Q: What is the target, and where is the site?

A: It is rabphilin-3A, a protein involved in vesicle traffic. The site spans several loops and the neighbouring strands. The structures and binding effects here are a model's plausible estimates, and none has been measured.

Q: The target sequence is: GSEANSYDSDQATTLGALEFSLLYDQDNSNLQCTIIRAKGLKPMDSNGLADPYVKLHLLPGASKSNKLRTKTLRNTRNPVWNETLQYHGITEEDMQRKTLRISVCDEDKFGHNEFIGETRFSLKKLKANQRKNFNICLERVI

The starting antibody Fv is: VH: EVQLVESGGGLVQPGGSLRLSCAASGFDFDFYDMVWVRQAPGKGLEWVAFINDDEDKEYYADTMKGRFTISRDNSKNTLYLQMNSLRAEDTAVYYCTRKHEVTDAYDVWGQGTLVTVSS VL: DIQMTQSPSSLSASVGDRVTITCSASSSIDRVYWYQQKPGKSPKPWIYRTSNLLSGVPSRFSGSGSGTDFTLTISSLQPEDFATYYCQHDYSVPWTFGQGTKVEIK

The two are predicted to dock like this:
């Protein structure tokens, strides 16, 4: 539930905080996901800076259209993307059944991307045509 | 049950071609970067190729570059390895494996499929 | 390319012995992964990111190291630890494995 999310941006054990907003435009069957910023990102093995980007997965589903991502920002633990990603063709049934997974990754110059943290949101909790703002602590589930 | 199953191995002459398949089930295949690893009889593990979940990054071991092509079809939950210009030293069991998103360890392996390159 | 050299290539030890396997990289890297493989079986992940045990791995196993030198240690060898152990880096492409260390029980 919603009580698992934390807005404490300065704790030493925090993987970082992510700000985003969601809007389901019912008339156009369009789910808008605005990825605003992250603060205090902590890559798993590094005390250095990250090259962060955000991945969205709309679950369940295997279509390429279920996956969206932001551009990669360079050399920061406090990225500001201000990027709106849109899912088209999203029905009321989809909103009742699907979960949005948002993950923050560090793009590795040496050939792979590294997971930093994630959050998940059940879309049935989102009211149509009403923008909902989030500021959450990222989590790591193994 | 999380599972990977390789197929397509067999006997082939030097210079020939073979396409390996790896069928995934029990997990959301399109979330995961995928890897081929091989093991020659009586020898150690050798990393072969990598493809990320978005299909925009593919990496190969130096001896496979230009001869092998990794690909995936996320709608069919299937990973592929196209092997061309095969040589005797390509004889090995070929494993399909999944890279865990958080740990980055290769956490799920198939049983392997044997490729024998012999004249 | 970064080469990973394991030492020893094989060893025999008694139940209860402390066993140490080393993995040396040809240039500095940030972390290694360890895999266990028993004869006729596919490999299993054992240790990730140098020191973190995978689920189900007994606490007698540990991993450590930095730079070019990494180790896997078994504090008290058990009969079920008979296997070949491989290290691997993921610092830069290609992500090579070590040649393996075969552990045998006397």
């Amino acid at each position: 539930g919603s009580e698992a999310n934390s807005y404490d941006s300065d704790q030493a054990t925090t993987l970082g905080a992510l700000e985003f907003s969601l809007l389901y435009d019912q008339d156009n069957s369009n789910l808008q996901c605005t990825i605003i910023r992250a603060k205090g990102l902590k890559p798993m093995d590094s005390n250095g800076l990250a090259d962060p980007y955000v991945k969205l997965h709309l679950l369940p589903g295997a279509s390429k259209s279920n996956k969206l991502r932001t551009k990669t920002l360079r050399n920061t633990r406090n990225p500001v993307w201000n990027e709106t990603l849109q899912y088209h063709g999203i029905t009321e049934e989809d909103m009742q059944r699907k979960t949005l997974r948002i993950s923050v990754c560090d793009e590795d110059k040496f050939g792979h991307n590294e997971f930093i943290g994630e959050t998940r949101f059940s879309l049935k909790k989102l009211k149509a045509n009403q923008r909902k703002n989030f500021n959450i602590c990222l989590e790591r589930v193994i | 049950e999380v599972q990977l199953v390789e197929s397509g191995g067999g006997l082939v002459q030097p210079g020939g071609s073979l396409r390996l398949s790896c069928a995934a089930s029990g997990f959301d295949f399109d979330f995961y970067d995928m890897v081929w690893v091989r093991q020659a009889p009586g020898k150690g593990l050798e990393w072969v190729a990598f493809i990320n979940d978005d299909e925009d990054k593919e990496y190969y071991a130096d001896t496979m570059k230009g001869r092998f092509t990794i690909s995936r079809d996320n709608s069919k939950n299937t990973l592929y390895l196209q092997m061309n210009s095969l040589r005797a030293e390509d004889t090995a069991v070929y494993y399909c494996t999944r890279k865990h998103e958080v740990t980055d360890a290769y956490d799920v392996w198939g049983q392997g499929t044997l490729v024998t390159v012999s004249s | 390319d970064i080469q990973m050299t394991q030492s020893p290539s094989s060893l025999s030890a008694s139940v209860g012995d402390r066993v140490t396997i080393t993995c040396s990289a040809s240039s500095s890297i940030d972390r290694v992964y360890w895999y266990q493989q028993k004869p006729g079986k596919s490999p299993k992940p054992w240790i990730y990111r140098t020191s973190n045990l995978l689920s189900g791995v007994p606490s007698r196993f540990s991993g450590s190291g930095s730079g070019t030198d990494f180790t896997l240690t078994i504090s008290s060898l058990q009969p079920e630890d008979f296997a070949t152990y491989y290290c691997q880096h993921d610092y830069s492409v290609p992500w090579t494995f070590g040649q393996g260390t075969k552990v045998e029980i006397k």

How are they numbered?

A: Sequentially along each chain, without an antibody numbering scheme.

Q: What do heavy-chain K57→Y and Y59→L do? The lysine forms a salt bridge with target E107, and the tyrosine rests against target G111.

A: Predicted binding is much weaker, with no reliable pose. Losing the charge pair, the ring or both could be responsible.

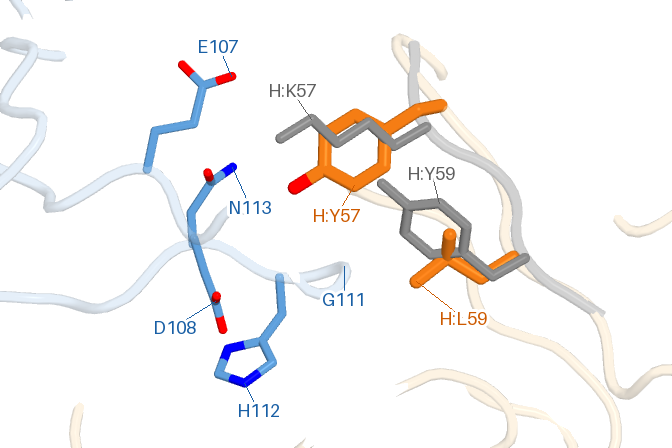
Heavy-chain K57→Y and Y59→L overlaid on the earlier pose near target E107 and G111, with old side chains gray, new ones orange and target residues blue. Throughout, dashed lines are the polar contacts of just the one model drawn; the text follows the consensus of the predictions, so the two can differ.

Q: What about heavy-chain N52→K and D104→N with light-chain D90→Y? Originally, the first has no stable contact, the second grazes target N113 and E114, and the third lies against target H112.

A: Computed binding hardly moves. Heavy-chain N104 hydrogen-bonds to target E114 and light-chain Y90 keeps the histidine contact, but heavy-chain D54 loses its salt bridge to target K67. Gains and losses may cancel.

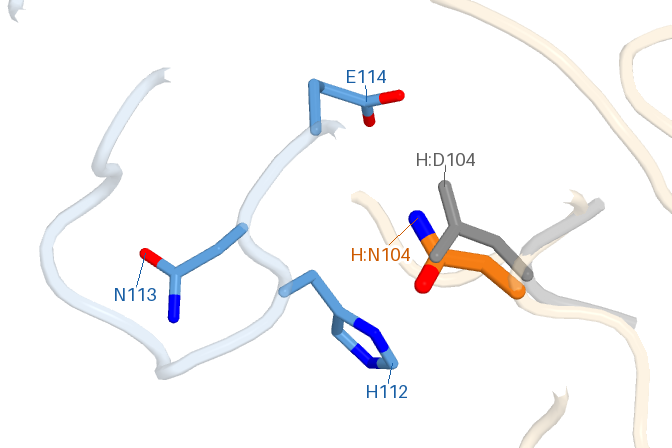
Heavy-chain D104→N beside target H112, N113 and E114.

Q: Suppose heavy-chain E55→D and E101→P join light-chain W95→H. The first glutamate brushes target K64, the second pairs with target R101 and touches F115, and the tryptophan covers target G111 and H112.

A: The variant falls far behind in the prediction and has no dependable pose. Proline removes a charge and may distort the loop, though all three substitutions are suspects.

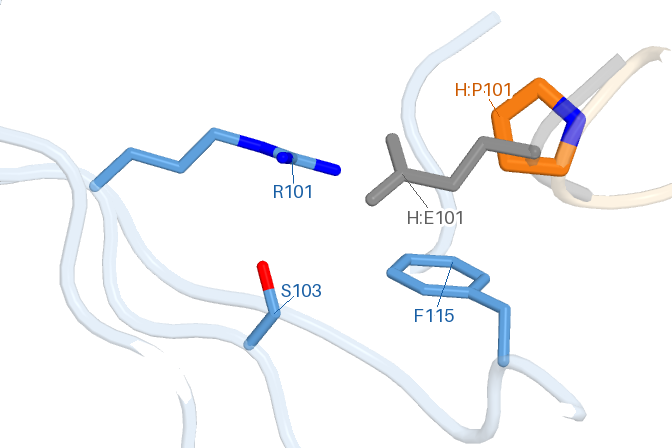
Heavy-chain E101→P near target R101 and F115.

Q: And heavy-chain F50→I with light-chain D90→T and V93→K? The aspartate meets target H112, while the phenylalanine skims target G111 and the valine skims F110 and G111.

A: Computed binding goes down, so the starting design remains the current lead. The isoleucine makes no lasting contact, and the threonine and lysine only graze the target. Looser packing on this loop may explain it.

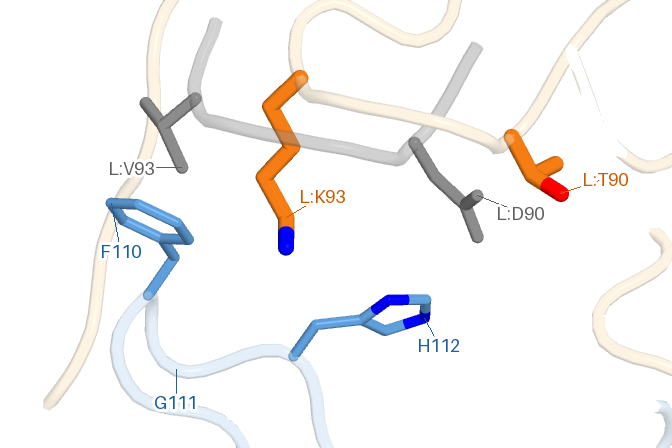
Light-chain V93→K and D90→T near target F110, G111 and H112.

Q: How do heavy-chain K99→Q and D104→N fare? Both old residues lightly touch target N113, and the aspartate also reaches target E114.

A: Predicted binding is stronger, making this the current lead. Both amides brush target H112, but such faint contacts explain little. Removing a negative charge near target E114 might help, although neither substitution is tested alone.

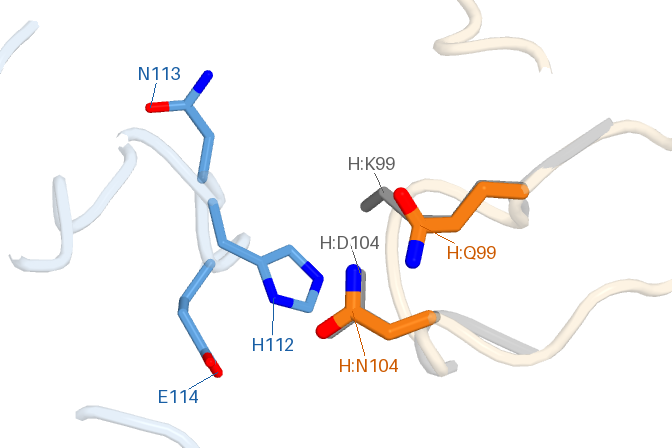
Heavy-chain D104→N and K99→Q beside target H112, N113 and E114.

Q: What follows from heavy-chain D30→W with light-chain R49→Y and S92→Y? The aspartate contacts target A62 and K67, the arginine touches target M44 and pairs with D45 and E114, and the serine meets target F110.

A: The combination is computed to be unfavorable. The tryptophan adds contacts with target H57, L59 and G61, but light-chain Y49 cannot make the salt bridges, and heavy-chain Y59 lets go of target F110. The added packing apparently fails to compensate.

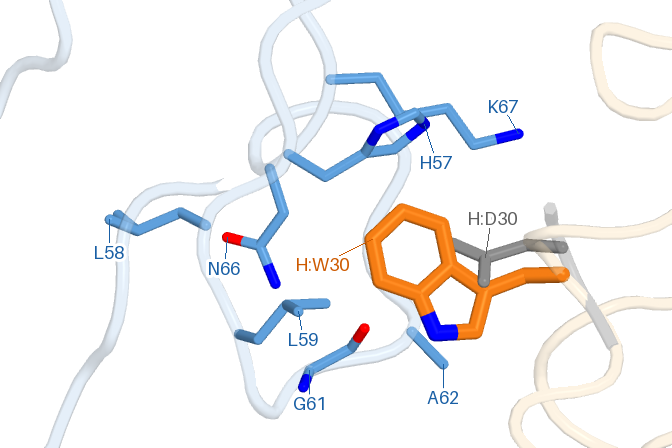
Heavy-chain D30→W among target H57, L59, G61, A62 and K67.

Q: Take light-chain D90→S and S92→W, where the old residues touch target H112 and F110 respectively.

A: Predicted binding is about level, and neither is kept. The serine makes a backbone hydrogen bond with target H112, and the tryptophan lies on target K109 and F110. Heavy-chain Y59 again loses its hold on target F110, perhaps offsetting those gains.

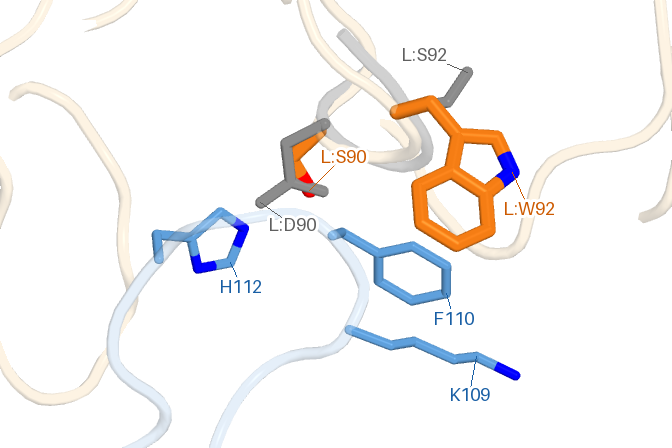
Light-chain S92→W and D90→S near target K109, F110 and H112.

Q: What of heavy-chain N104→L and light-chain W95→Q? The asparagine grazes target H112 through E114, and the tryptophan presses on target H112.

A: Computed binding drops sharply. The leucine settles against target H112 and E114, but the glutamine only skims target F110. Salt bridges to target K67 and E114 disappear, while one to K55 forms. Losing the ring or placing a greasy group beside a charge could each hurt.

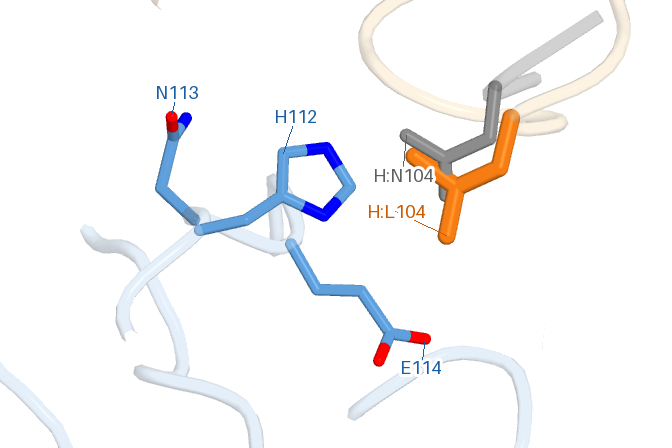
Heavy-chain N104→L beside target H112, N113 and E114.

Q: And heavy-chain E101→R alone? The glutamate pairs with target R101 and leans on target F115.

A: It is computed to be highly unfavorable. The new arginine still contacts target F115 but sits near the target's R101, and the pose shifts. Attraction has probably become repulsion.

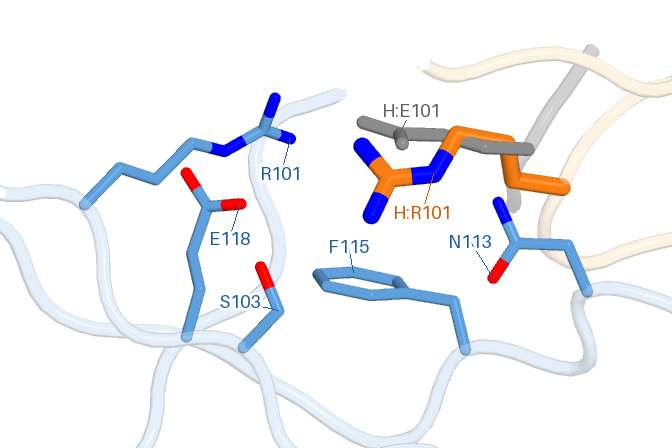
Heavy-chain E101→R near target R101 and F115.

Q: What does light-chain R49→V do? The arginine lies against target M44 and forms salt bridges with target D45 and E114.

A: Predicted binding is far weaker. Valine, short and uncharged, only just reaches target M44. This acidic patch seems to need a long, positive partner, which also fits the earlier tyrosine variant.

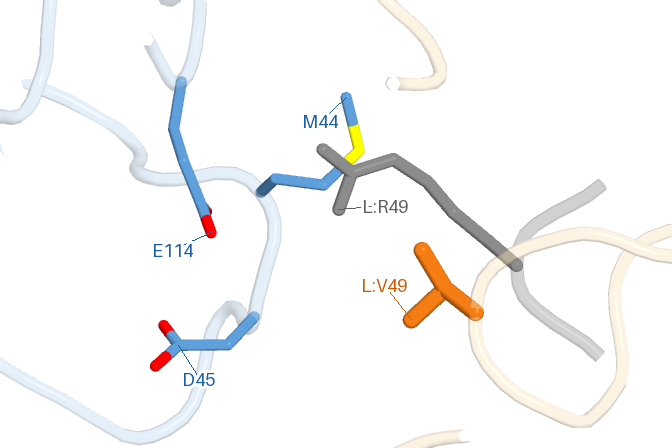
Light-chain R49→V near target M44, D45 and E114.

Q: How about light-chain V93→P? In the current lead, this valine has no consistent target contact.

A: Computed binding goes up, and the variant becomes the current lead. Proline nestles against target F110, and heavy-chain D33 gains a hydrogen bond to the backbone of target N113. The proline ring likely suits the aromatic face and may also stiffen its own loop.

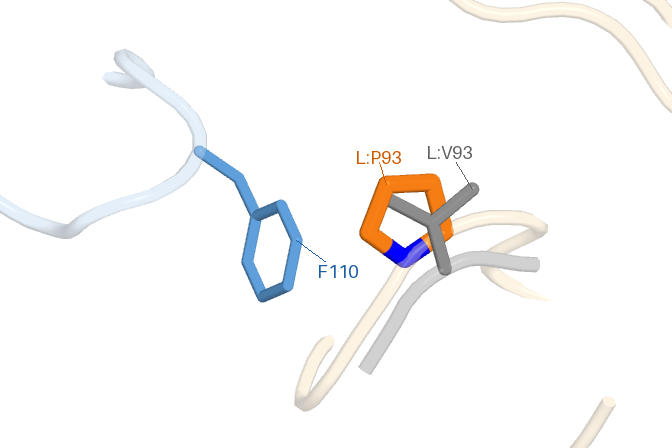
Light-chain V93→P beside target F110.

Q: What happens with heavy-chain Q99→Y, where the glutamine lightly touches target H112?

A: It comes out far behind in the prediction. The tyrosine both presses against target H112 and hydrogen-bonds to it, so the contacts do not explain the loss. It may be too bulky here.

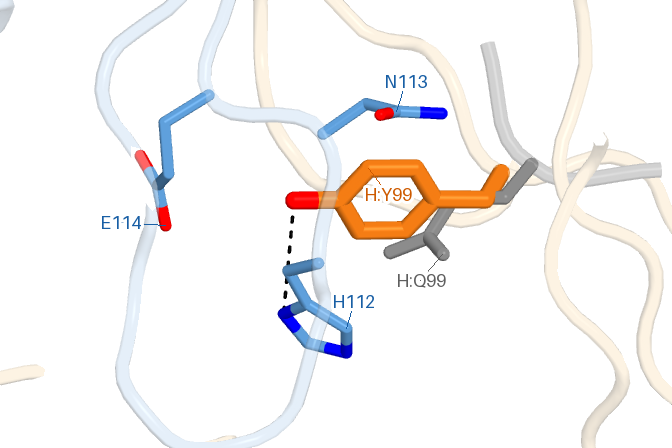
Heavy-chain Q99→Y near target H112, N113 and E114.

Q: Consider heavy-chain D30→E and D53→V with light-chain Y91→D. Both aspartates make backbone hydrogen bonds with target K67, and the second also pairs with target K55 and K67. The tyrosine brushes target F110.

A: Predicted binding is weaker. All three new residues make only glancing contacts, and heavy-chain D54 also loses its salt bridge to target K67. Leaving the lysines without acidic partners is a likely cost.

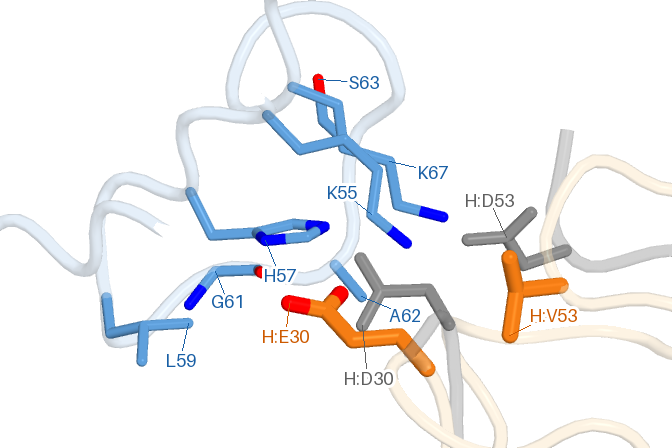
Heavy-chain D30→E and D53→V near target K55, A62 and K67.

Q: And heavy-chain D53→Y with V102→L? The aspartate engages the same two lysines, and the valine sits against target F115, R140 and I142.

A: Computed binding goes down steeply, and no pose can be trusted. Tyrosine removes the charge and leucine may crowd a snug spot, but their effects cannot be separated.

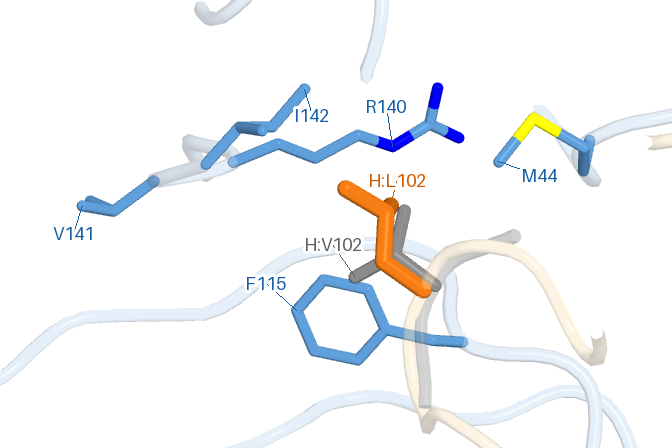
Heavy-chain V102→L among target F115, R140 and I142.

Q: What about heavy-chain D28→Y with light-chain D30→N and W95→Y? Neither aspartate has a persistent contact, and the tryptophan touches target F110 and H112.

A: This variant comes out ahead in the prediction and is now the current lead. Heavy-chain Y28 reaches target L59, light-chain Y95 keeps a ring on target H112, and light-chain N30 stays clear. The new hydrophobic contact may help, but no single substitution can take the credit.

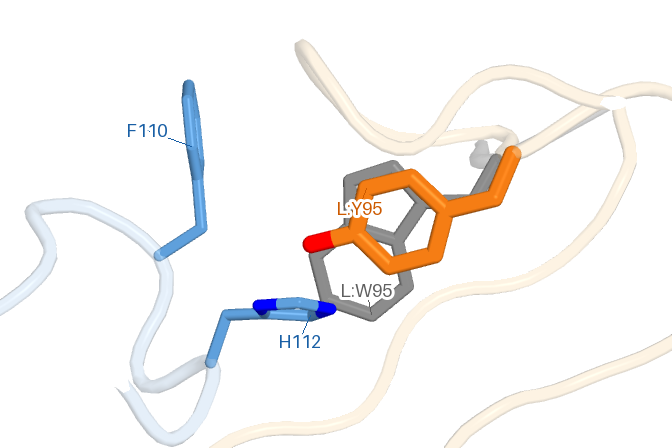
Light-chain W95→Y beside target F110 and H112.

Q: How do heavy-chain E101→L and light-chain Y95→G fare? The glutamate contacts target R101 and F115, and the tyrosine rests on target H112.

A: Predicted binding is much weaker. Both replacements only graze the target, and heavy-chain F31 slips off target R101. Heavy-chain W47 and F50 now meet target F110, apparently too little to replace a salt bridge and a ring.

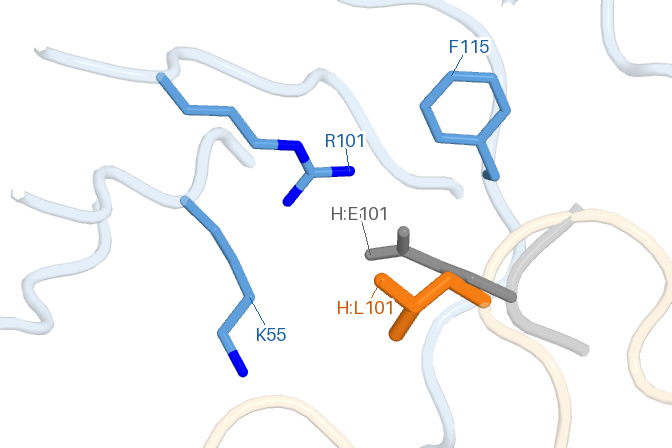
Heavy-chain E101→L near target K55, R101 and F115.

Q: Which design is best overall?

A: The current lead, with heavy-chain D28→Y, K99→Q and D104→N and light-chain D30→N, V93→P and W95→Y. Its predicted binding is far stronger than the starting design's, and its interface is modelled with confidence.

Its sequence is: VH: EVQLVESGGGLVQPGGSLRLSCAASGFYFDFYDMVWVRQAPGKGLEWVAFINDDEDKEYYADTMKGRFTISRDNSKNTLYLQMNSLRAEDTAVYYCTRQHEVTNAYDVWGQGTLVTVSS VL: DIQMTQSPSSLSASVGDRVTITCSASSSINRVYWYQQKPGKSPKPWIYRTSNLLSGVPSRFSGSGSGTDFTLTISSLQPEDFATYYCQHDYSPPYTFGQGTKVEIK

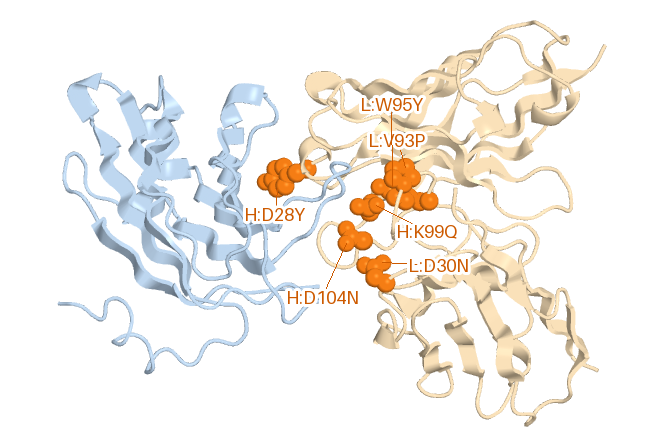
The final complex, with the target pale blue, the binder pale orange and side chains that differ from the start as orange spheres.

Q: What does this target want from a binder?

A: The predictions favor matched charges: heavy-chain E101 for target R101, light-chain R49 and R31 for target D45 and E114, and heavy-chain D53 and D54 for the lysine patch of target K55 and K67. Single substitutions support this most directly at heavy-chain 101 and light-chain 49.

The target loop from F110 to N113 appears to suit proline at light-chain 93, aromatic rings at light-chain 95 and heavy-chain 59, and neutral amides at heavy-chain 99 and 104. Heavy-chain Y28 and F31 cover target L59, while the compact heavy-chain V102 fits against target F115 and I142.

The predictions argue against removing or reversing the paired charges, putting tyrosine at heavy-chain 99, or replacing the six-membered ring at light-chain 95 with something smaller, though that is only tested alongside other substitutions. Extra contacts from a bigger side chain do not by themselves mean stronger computed binding.